Side Chain Swaps in a Minibinder Against a DUF2147 Protein

The target is a DUF2147 domain-containing protein from Bacteroidota, possibly one domain of it: MQKNLILSILLIMSWLFIKAQDFTEADKVRGIWFTEDNKSTVEIYRAKNGKYYGKITWLKNPLEEDGTPKVDDQNPDPSKRKEPLIGLLILKGFEYRGNGIYKDGTIYDPDNGKTYSCIMTLTDINHLDIRGYIGISLIGRTTEWVRKKQ

The starting design is a minibinder of 71 residues with three helices: KRYNRDDERSLELGLLYLKAKGASPEVIKAIKKLIKRYKKAKANEDDEELQEKYEEAKDEFQEAYDKWKAQ

Predicted structure:
């Protein structure tokens, strides 16, 4: 009995340690990222559901010519077209698949109001490939985001 | 750059892949139209009508693809 209980505790602790390391690697994508054009930053975070999300945190040009804040005016839902771009959730529902790869998420492009399937690849701690695609992932476009240094 | 050299290559490879996977005639027609619209839009970056036609072709392909996958 005592040897079986000790073995079970060691197996459970090993499994918990392996799970903690998975979150440690997956959480490397968290932080503030410059989009490829350097016109915005996106904060990537992990939500309570264990998936990764991203919101716009800064715009190089946050105001229109008339001094009003830029808004999500291309959104397909008319009721959302006055929501500010800063704070807008554009990365949704990414799941870590190992090796720096995050799949099954989407990216929203406020410039045209369209949502694309998306894969993120953390190629190193400071470089993130964002691949938006239609249909299959082969039909798509990859851009590179660079981590904002503190 | 509005258009990348790799965009055309990804579309052509996508067509070959979809044919190999037995995609429906509607999907094949839609991606062929998408390739045609891409080439015109790339050659005429200042022509807003051609840019919008390329965007429409993207939407049409996505819809055809989704219908094929849902069957």
């Amino acid at each position: 009995m005592q040897k079986n209980l000790i073995l079970s505790i060691l197996l459970i602790m090993s499994w918990l340690f392996i799970k903690a390391q998975d979150f440690t690697e997956a959480d490397k994508v968290r932080g503030i990222w410059f989009t490829e054009d350097n016109k915005s930053t996106v904060e990537i975070y992990r939500a309570k559901n264990g998936k990764y999300y991203g919101k716009i945190t800064w715009l190089k040009n946050p105001l229109e010519e008339d001094g009003t804040p830029k808004v999500d005016d291309q959104n397909p839902d008319p009721s959302k077209r006055k929501e500010p771009l800063i704070g807008l959730l554009i990365l949704k529902g990414f799941e870590y698949r190992g090796n720096g790869i995050y799949k099954d998420g989407t990216i929203y492009d406020p410039d045209n109001g369209k949502t694309y399937s998306c894969i993120m690849t953390l190629t190193d701690i400071n470089h993130l490939d964002i691949r938006g695609y239609i249909g299959i992932s082969l039909i798509g476009r990859t851009t590179e985001w660079v981590r904002k240094k503190q | 750059k509005r258009y990348n050299r790799d965009d055309e290559r990804s579309l052509e490879l996508g067509l070959l892949y979809l044919k190999a996977k037995g995609a429906s005639p509607e999907v094949i027609k839609a991606i062929k139209k998408l390739i045609k619209r891409y080439k015109k839009a790339k050659a005429n970056e200042d022509d807003e009508e051609l840019q919008e036609k390329y965007e429409e072709a993207k939407d049409e392909f996505q819809e055809a693809y989704d219908k094929w996958k849902a069957q």

The site centres on a mostly hydrophobic target loop that includes Ile134, Gly135, Ile136, Leu138 and Ile139. Target strands contribute Lys114, Tyr116 and Gly140 through Thr143, and other target loops add Glu36 and Asn112. Every residue numbered above 71 belongs to the target.

At the start, the binder meets the hydrophobic loop with Leu13, Tyr17 and Leu18 from helix 1, Ile31 from helix 2, and Lys58, Phe61 and Tyr65 from helix 3. Its Gln62 hydrogen bonds to the backbone of Gly135, and its Asp59 forms a salt bridge with Lys114. All structures and binding effects here are computed rather than measured. Each mutant is made from the baseline, the best design so far, and compared with it.

1. What happens when helix 1 takes the swap Y17R? It is predicted to boost binding greatly. The tyrosine lies against target Ile136 and Leu138, while the arginine in this model touches only Ile136. The gains come elsewhere: binder Asp7 forms a salt bridge with Arg141, binder Arg2 makes a backbone hydrogen bond with the same residue, and binder Phe61 meets Gly135. The swap may let helix 1 settle better along the site. This mutant becomes the baseline.

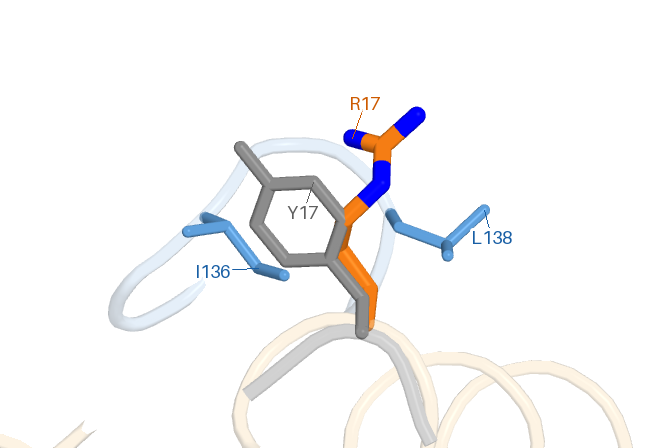
Y17R beside target Ile136 and Leu138, with the old side chain in gray, the new one in orange and target residues in blue. Dashes in these pictures mark polar contacts in a single prediction; a bond that most other predictions lack is treated as absent in the text.

2. How does N4R, in the binder's N-terminal loop, fare? By the model, this mutant is more likely to bind. The asparagine only grazes Arg141, whereas the longer arginine lies against it and reaches target Glu36 to form a salt bridge. Two positive charges now sit close together, but the bridge and the added packing appear to outweigh that cost. The swap is carried forward.

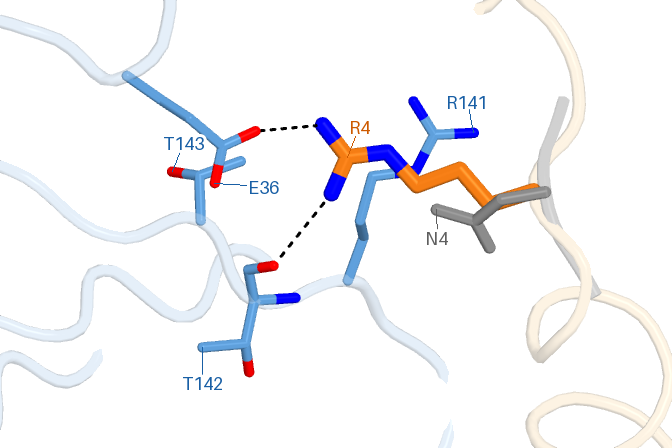
N4R with target Glu36, Arg141, Thr142 and Thr143.

3. What would you expect from K58Q, in helix 3? The swap is predicted to be strongly deleterious. Glutamine rests on Ile134 as lysine does, and the only other difference is that binder Arg4 no longer holds its charge near Arg141. These contacts do not explain so large a loss, though lysine's charge or reach may matter. The baseline keeps Lys58.

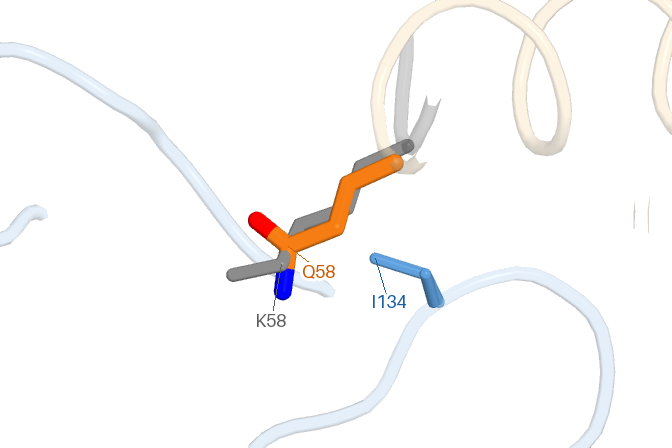
K58Q next to target Ile134.

4. Suppose R4Y in the loop, S10L in helix 1 and K58M in helix 3 come together: what follows? Predicted binding diminishes sharply, and the baseline stands. The binder adopts a different pose, in which its Tyr4 engages Asn112, Tyr116, Gly132 and Arg141, its Leu10 meets Ile134, and its Met58 covers Ile134 and Gly135. Gone are the salt bridge to target Glu36 and the hydrogen bonds from binder Ser10 to the backbone of Leu138 and Gly140. The new contacts apparently cannot replace these, although the blame cannot be pinned on one swap.

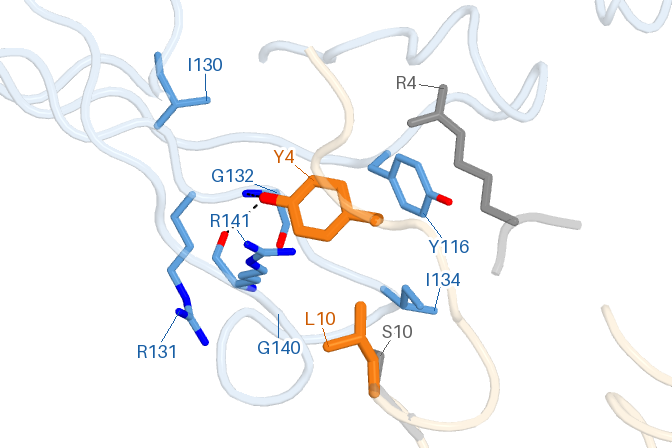
R4Y and S10L, with the old binder laid onto the new pose, among target residues including Tyr116, Gly132, Ile134 and Arg141.

5. What does S10L do alone? The model makes this mutant far less likely to bind, and it is set aside. Serine's small hydroxyl bonds to the target backbone at Leu138 and Gly140. With leucine, the binder cannot be placed reliably at all. A bulky side chain with no hydrogen-bonding group probably suits such a close approach poorly.

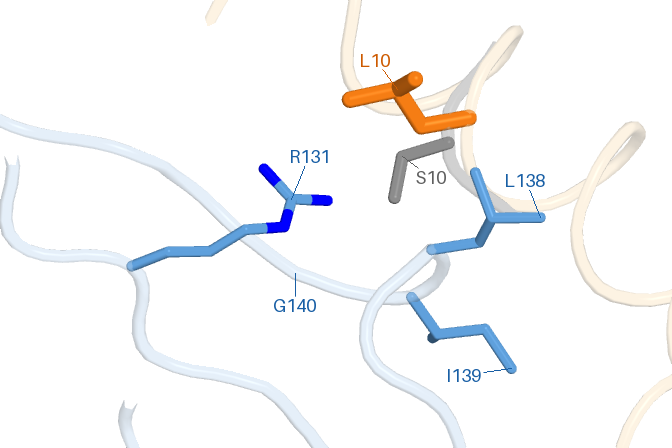
S10L laid onto the earlier design's pose, near target Arg131, Leu138, Ile139 and Gly140.

6. And R4I, back in the N-terminal loop? This swap is predicted to diminish binding greatly. Isoleucine gives up the arginine's contacts with target Glu36 and Arg141, settling against Tyr116 and Gly132 as the pose shifts. Hydrophobic contact seems a poor substitute for a salt bridge that may help position the binder, so Arg4 stays.

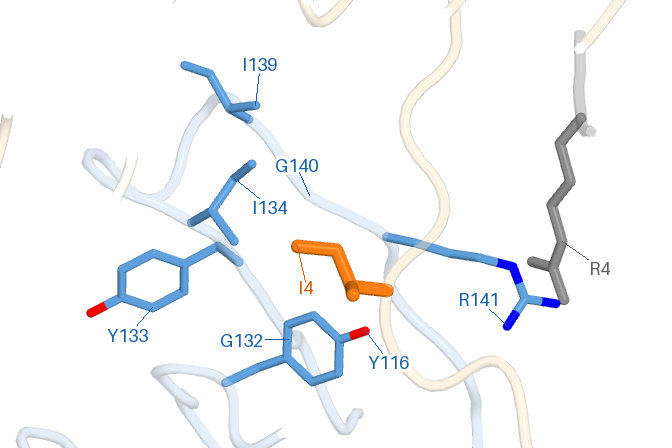
R4I, with the old binder laid onto the new pose, near target residues including Tyr116, Gly132 and Arg141.

7. What comes of reversing a charge in the same loop with R2E? The prediction is deleterious, and the baseline is unchanged. Both residues make the backbone hydrogen bond with Arg141, so the contacts leave the loss unexplained. A broader electrostatic effect is one possibility.

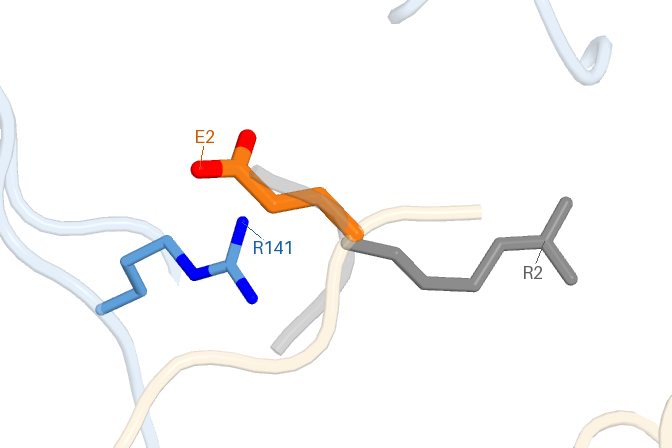
R2E beside target Arg141.

8. How do R4W, S10G and Q62M, spread over the loop and helices 1 and 3, act together? They leave the mutant much less likely to bind, by the model, and none is kept. No dependable pose emerges. The swaps remove the side chains that pair with target Glu36 and bond to the backbone of Leu138, Gly140 and Gly135, and glycine may also loosen helix 1. Their separate shares are unknown.

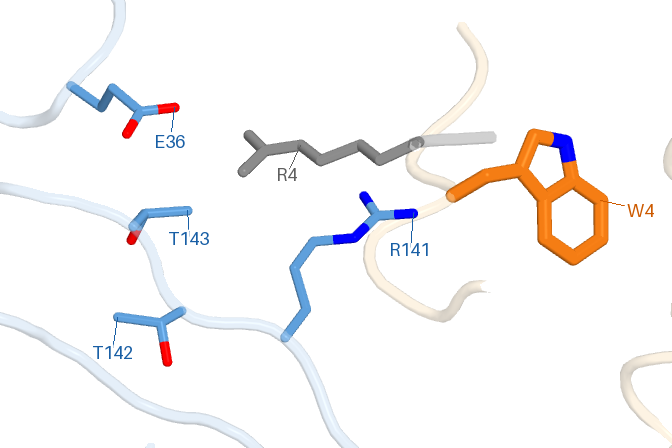
R4W laid onto the earlier design's pose, with target Glu36, Arg141, Thr142 and Thr143.

9. What if helix 1 takes S10D, R17Q and K21E? The set is predicted to be highly deleterious and is dropped. In the baseline, binder Ser10 bonds to the target backbone, Arg17 now lies against both Ile136 and Leu138, and Lys21 has no lasting partner. The mutant has no trustworthy placement to compare. All three swaps make the helix more negative, which may suit a hydrophobic loop badly.

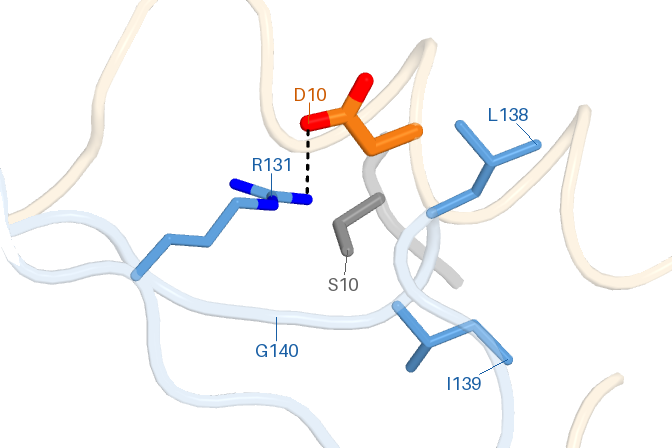
S10D with target Arg131, Leu138, Ile139 and Gly140.

10. Where do R2K in the loop, D6E in helix 1 and Y65F in helix 3 lead? Together they are predicted to boost binding. On the binder, Lys2 keeps the backbone bond with Arg141, Glu6 has no stable contact any more than aspartate does, and Phe65 covers Gly135 and Ile136 like the tyrosine. Elsewhere, binder Leu11 gains contact with Ile139 and Lys58 hydrogen bonds to Tyr116, while Ser10 loses its bond to Leu138 but holds Gly140. Shedding a hydroxyl may suit the hydrophobic loop, but no swap can be credited alone. All three enter the baseline.

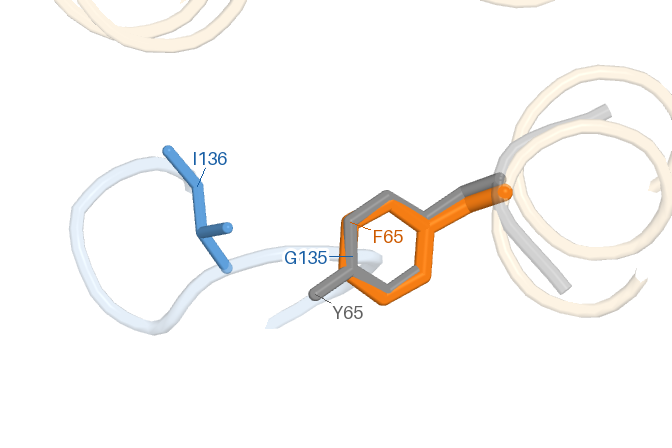
Y65F beside target Gly135 and Ile136.

11. What is the effect of Y3E, in the N-terminal loop? Modelled binding is greatly diminished. The tyrosine merely brushes Arg141, and glutamate finds no regular partner. Yet binder Lys2 loses its backbone bond with Arg141, and binder Arg4 loses its bridge to target Glu36. Tyr3 may hold its neighbours in position, and it stays in the baseline.

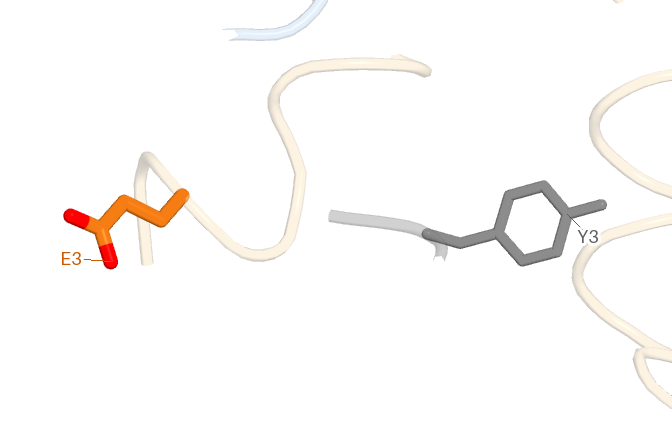
Y3E, with the old binder laid onto the new pose and no target residue close enough to draw.

12. How does S10L behave in helix 1 of the present baseline? It is again predicted to be strongly deleterious. Leucine touches Leu138 but forfeits the hydrogen bond to Gly140. Binder Asp7 loses its bridge to Arg141, and binder Arg4 leaves that residue and bonds to the backbone of Thr142. The extra bulk seems to displace this end of the binder, and serine is retained.

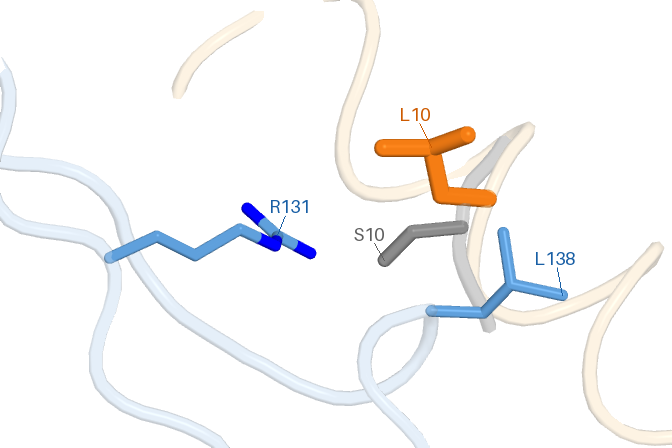
S10L, with the old binder laid onto the new pose, near target Arg131 and Leu138.

13. What about S24T, in the loop after helix 1? The swap is predicted to be neutral. Neither serine nor threonine makes lasting contact with the target, so the added methyl group presumably has little to affect. The baseline remains as it is.

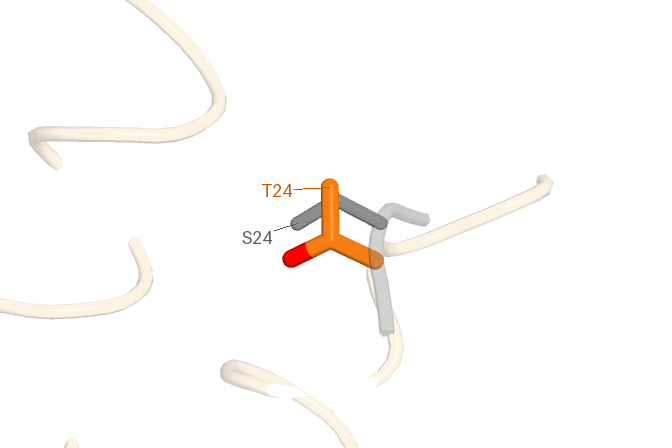
S24T, with no target residue near enough to draw.

14. How does the binder respond to K1R at its N terminus? By the model, it is about as likely to bind as before. Both positive side chains only skim Arg141. The contact between binder Leu11 and Ile139 disappears at no evident cost, and the swap is not adopted.

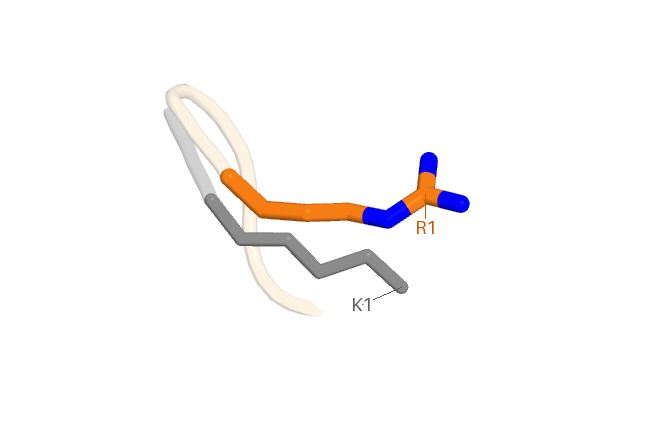
K1R, with no target residue within drawing range.

15. What results from one swap in each helix, S10L, I31V and K58Q? The mutant is less likely to bind, by the model, so the baseline holds. On the binder, Leu10 trades the Gly140 bond for contact with Leu138, the shorter Val31 scarcely reaches Ile139, and Gln58 keeps Ile134 but loses Tyr116. Binder Arg4 and Asp7 leave Arg141 for salt bridges with Asp129 and Arg131, respectively. These new pairs may be why the loss is milder than with S10L alone.

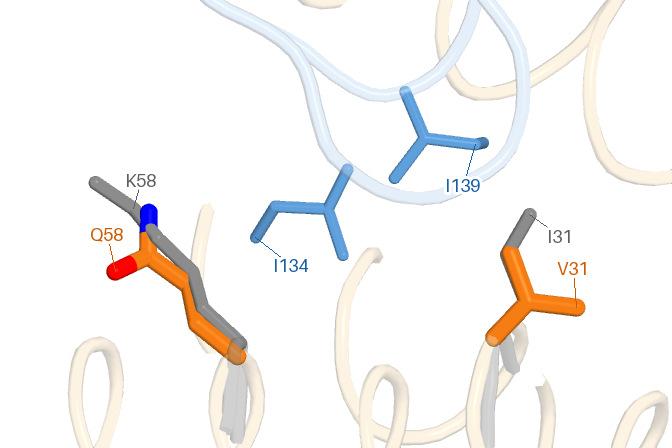
K58Q and I31V, with the old binder laid onto the new pose, beside target Ile134 and Ile139.

16. What does the charge reversal E55R do in helix 3? It is predicted to diminish binding. Glutamate rests against target Lys114, whereas arginine makes no consistent contact. A positive side chain is plausibly repelled by that lysine, and the baseline keeps Glu55.

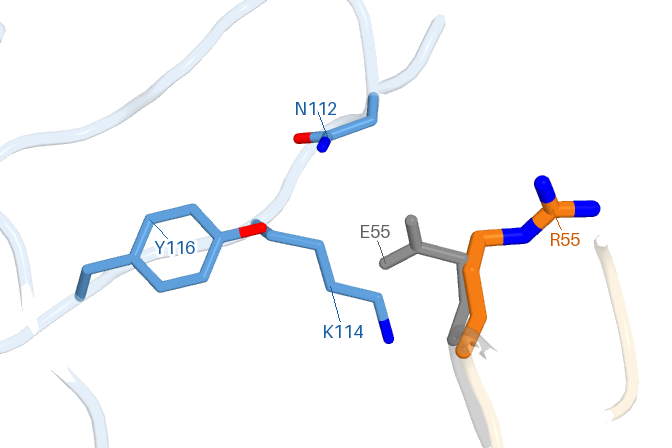
E55R with target Asn112, Lys114 and Tyr116.

The best design is mutant 10, which carries R2K, N4R, D6E, Y17R and Y65F. It has a confidently predicted interface and, by the model, is far more likely to bind than the start.

Its sequence is: KKYRREDERSLELGLLRLKAKGASPEVIKAIKKLIKRYKKAKANEDDEELQEKYEEAKDEFQEAFDKWKAQ

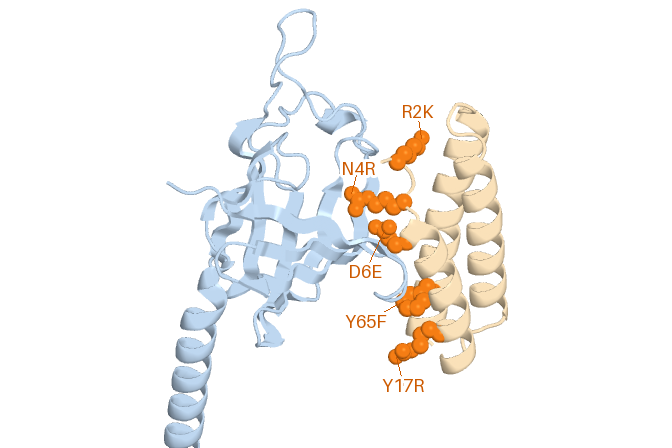
The whole final complex, with the target in pale blue, the binder in pale orange and the side chains that differ from the start as orange spheres.

So what does this target want from a binder? The predictions favor a hydrophobic cover for its loop from Ile134 to Ile139, supplied here by binder Leu11, Leu13, Leu18, Ile31, Phe61 and Phe65, though none is tested alone. At binder position 17, they strongly prefer arginine to tyrosine.

Around that cover, they favor polar anchors on the binder. Long, positive Arg4 pairs with target Glu36, acidic Asp7 pairs with Arg141, and small Ser10 bonds to the backbone of Gly140. In helix 3, Lys58 reaches Tyr116, Gln62 bonds to the backbone of Gly135, and acidic Glu55 and Asp59 face Lys114.

The swaps to avoid in the binder, on these predictions, are leucine at 10, a hydrophobic residue at 4, glutamine at 58, arginine at 55 and glutamate at 2 or 3. Conservative swaps at 1 and 24 are predicted to make little difference.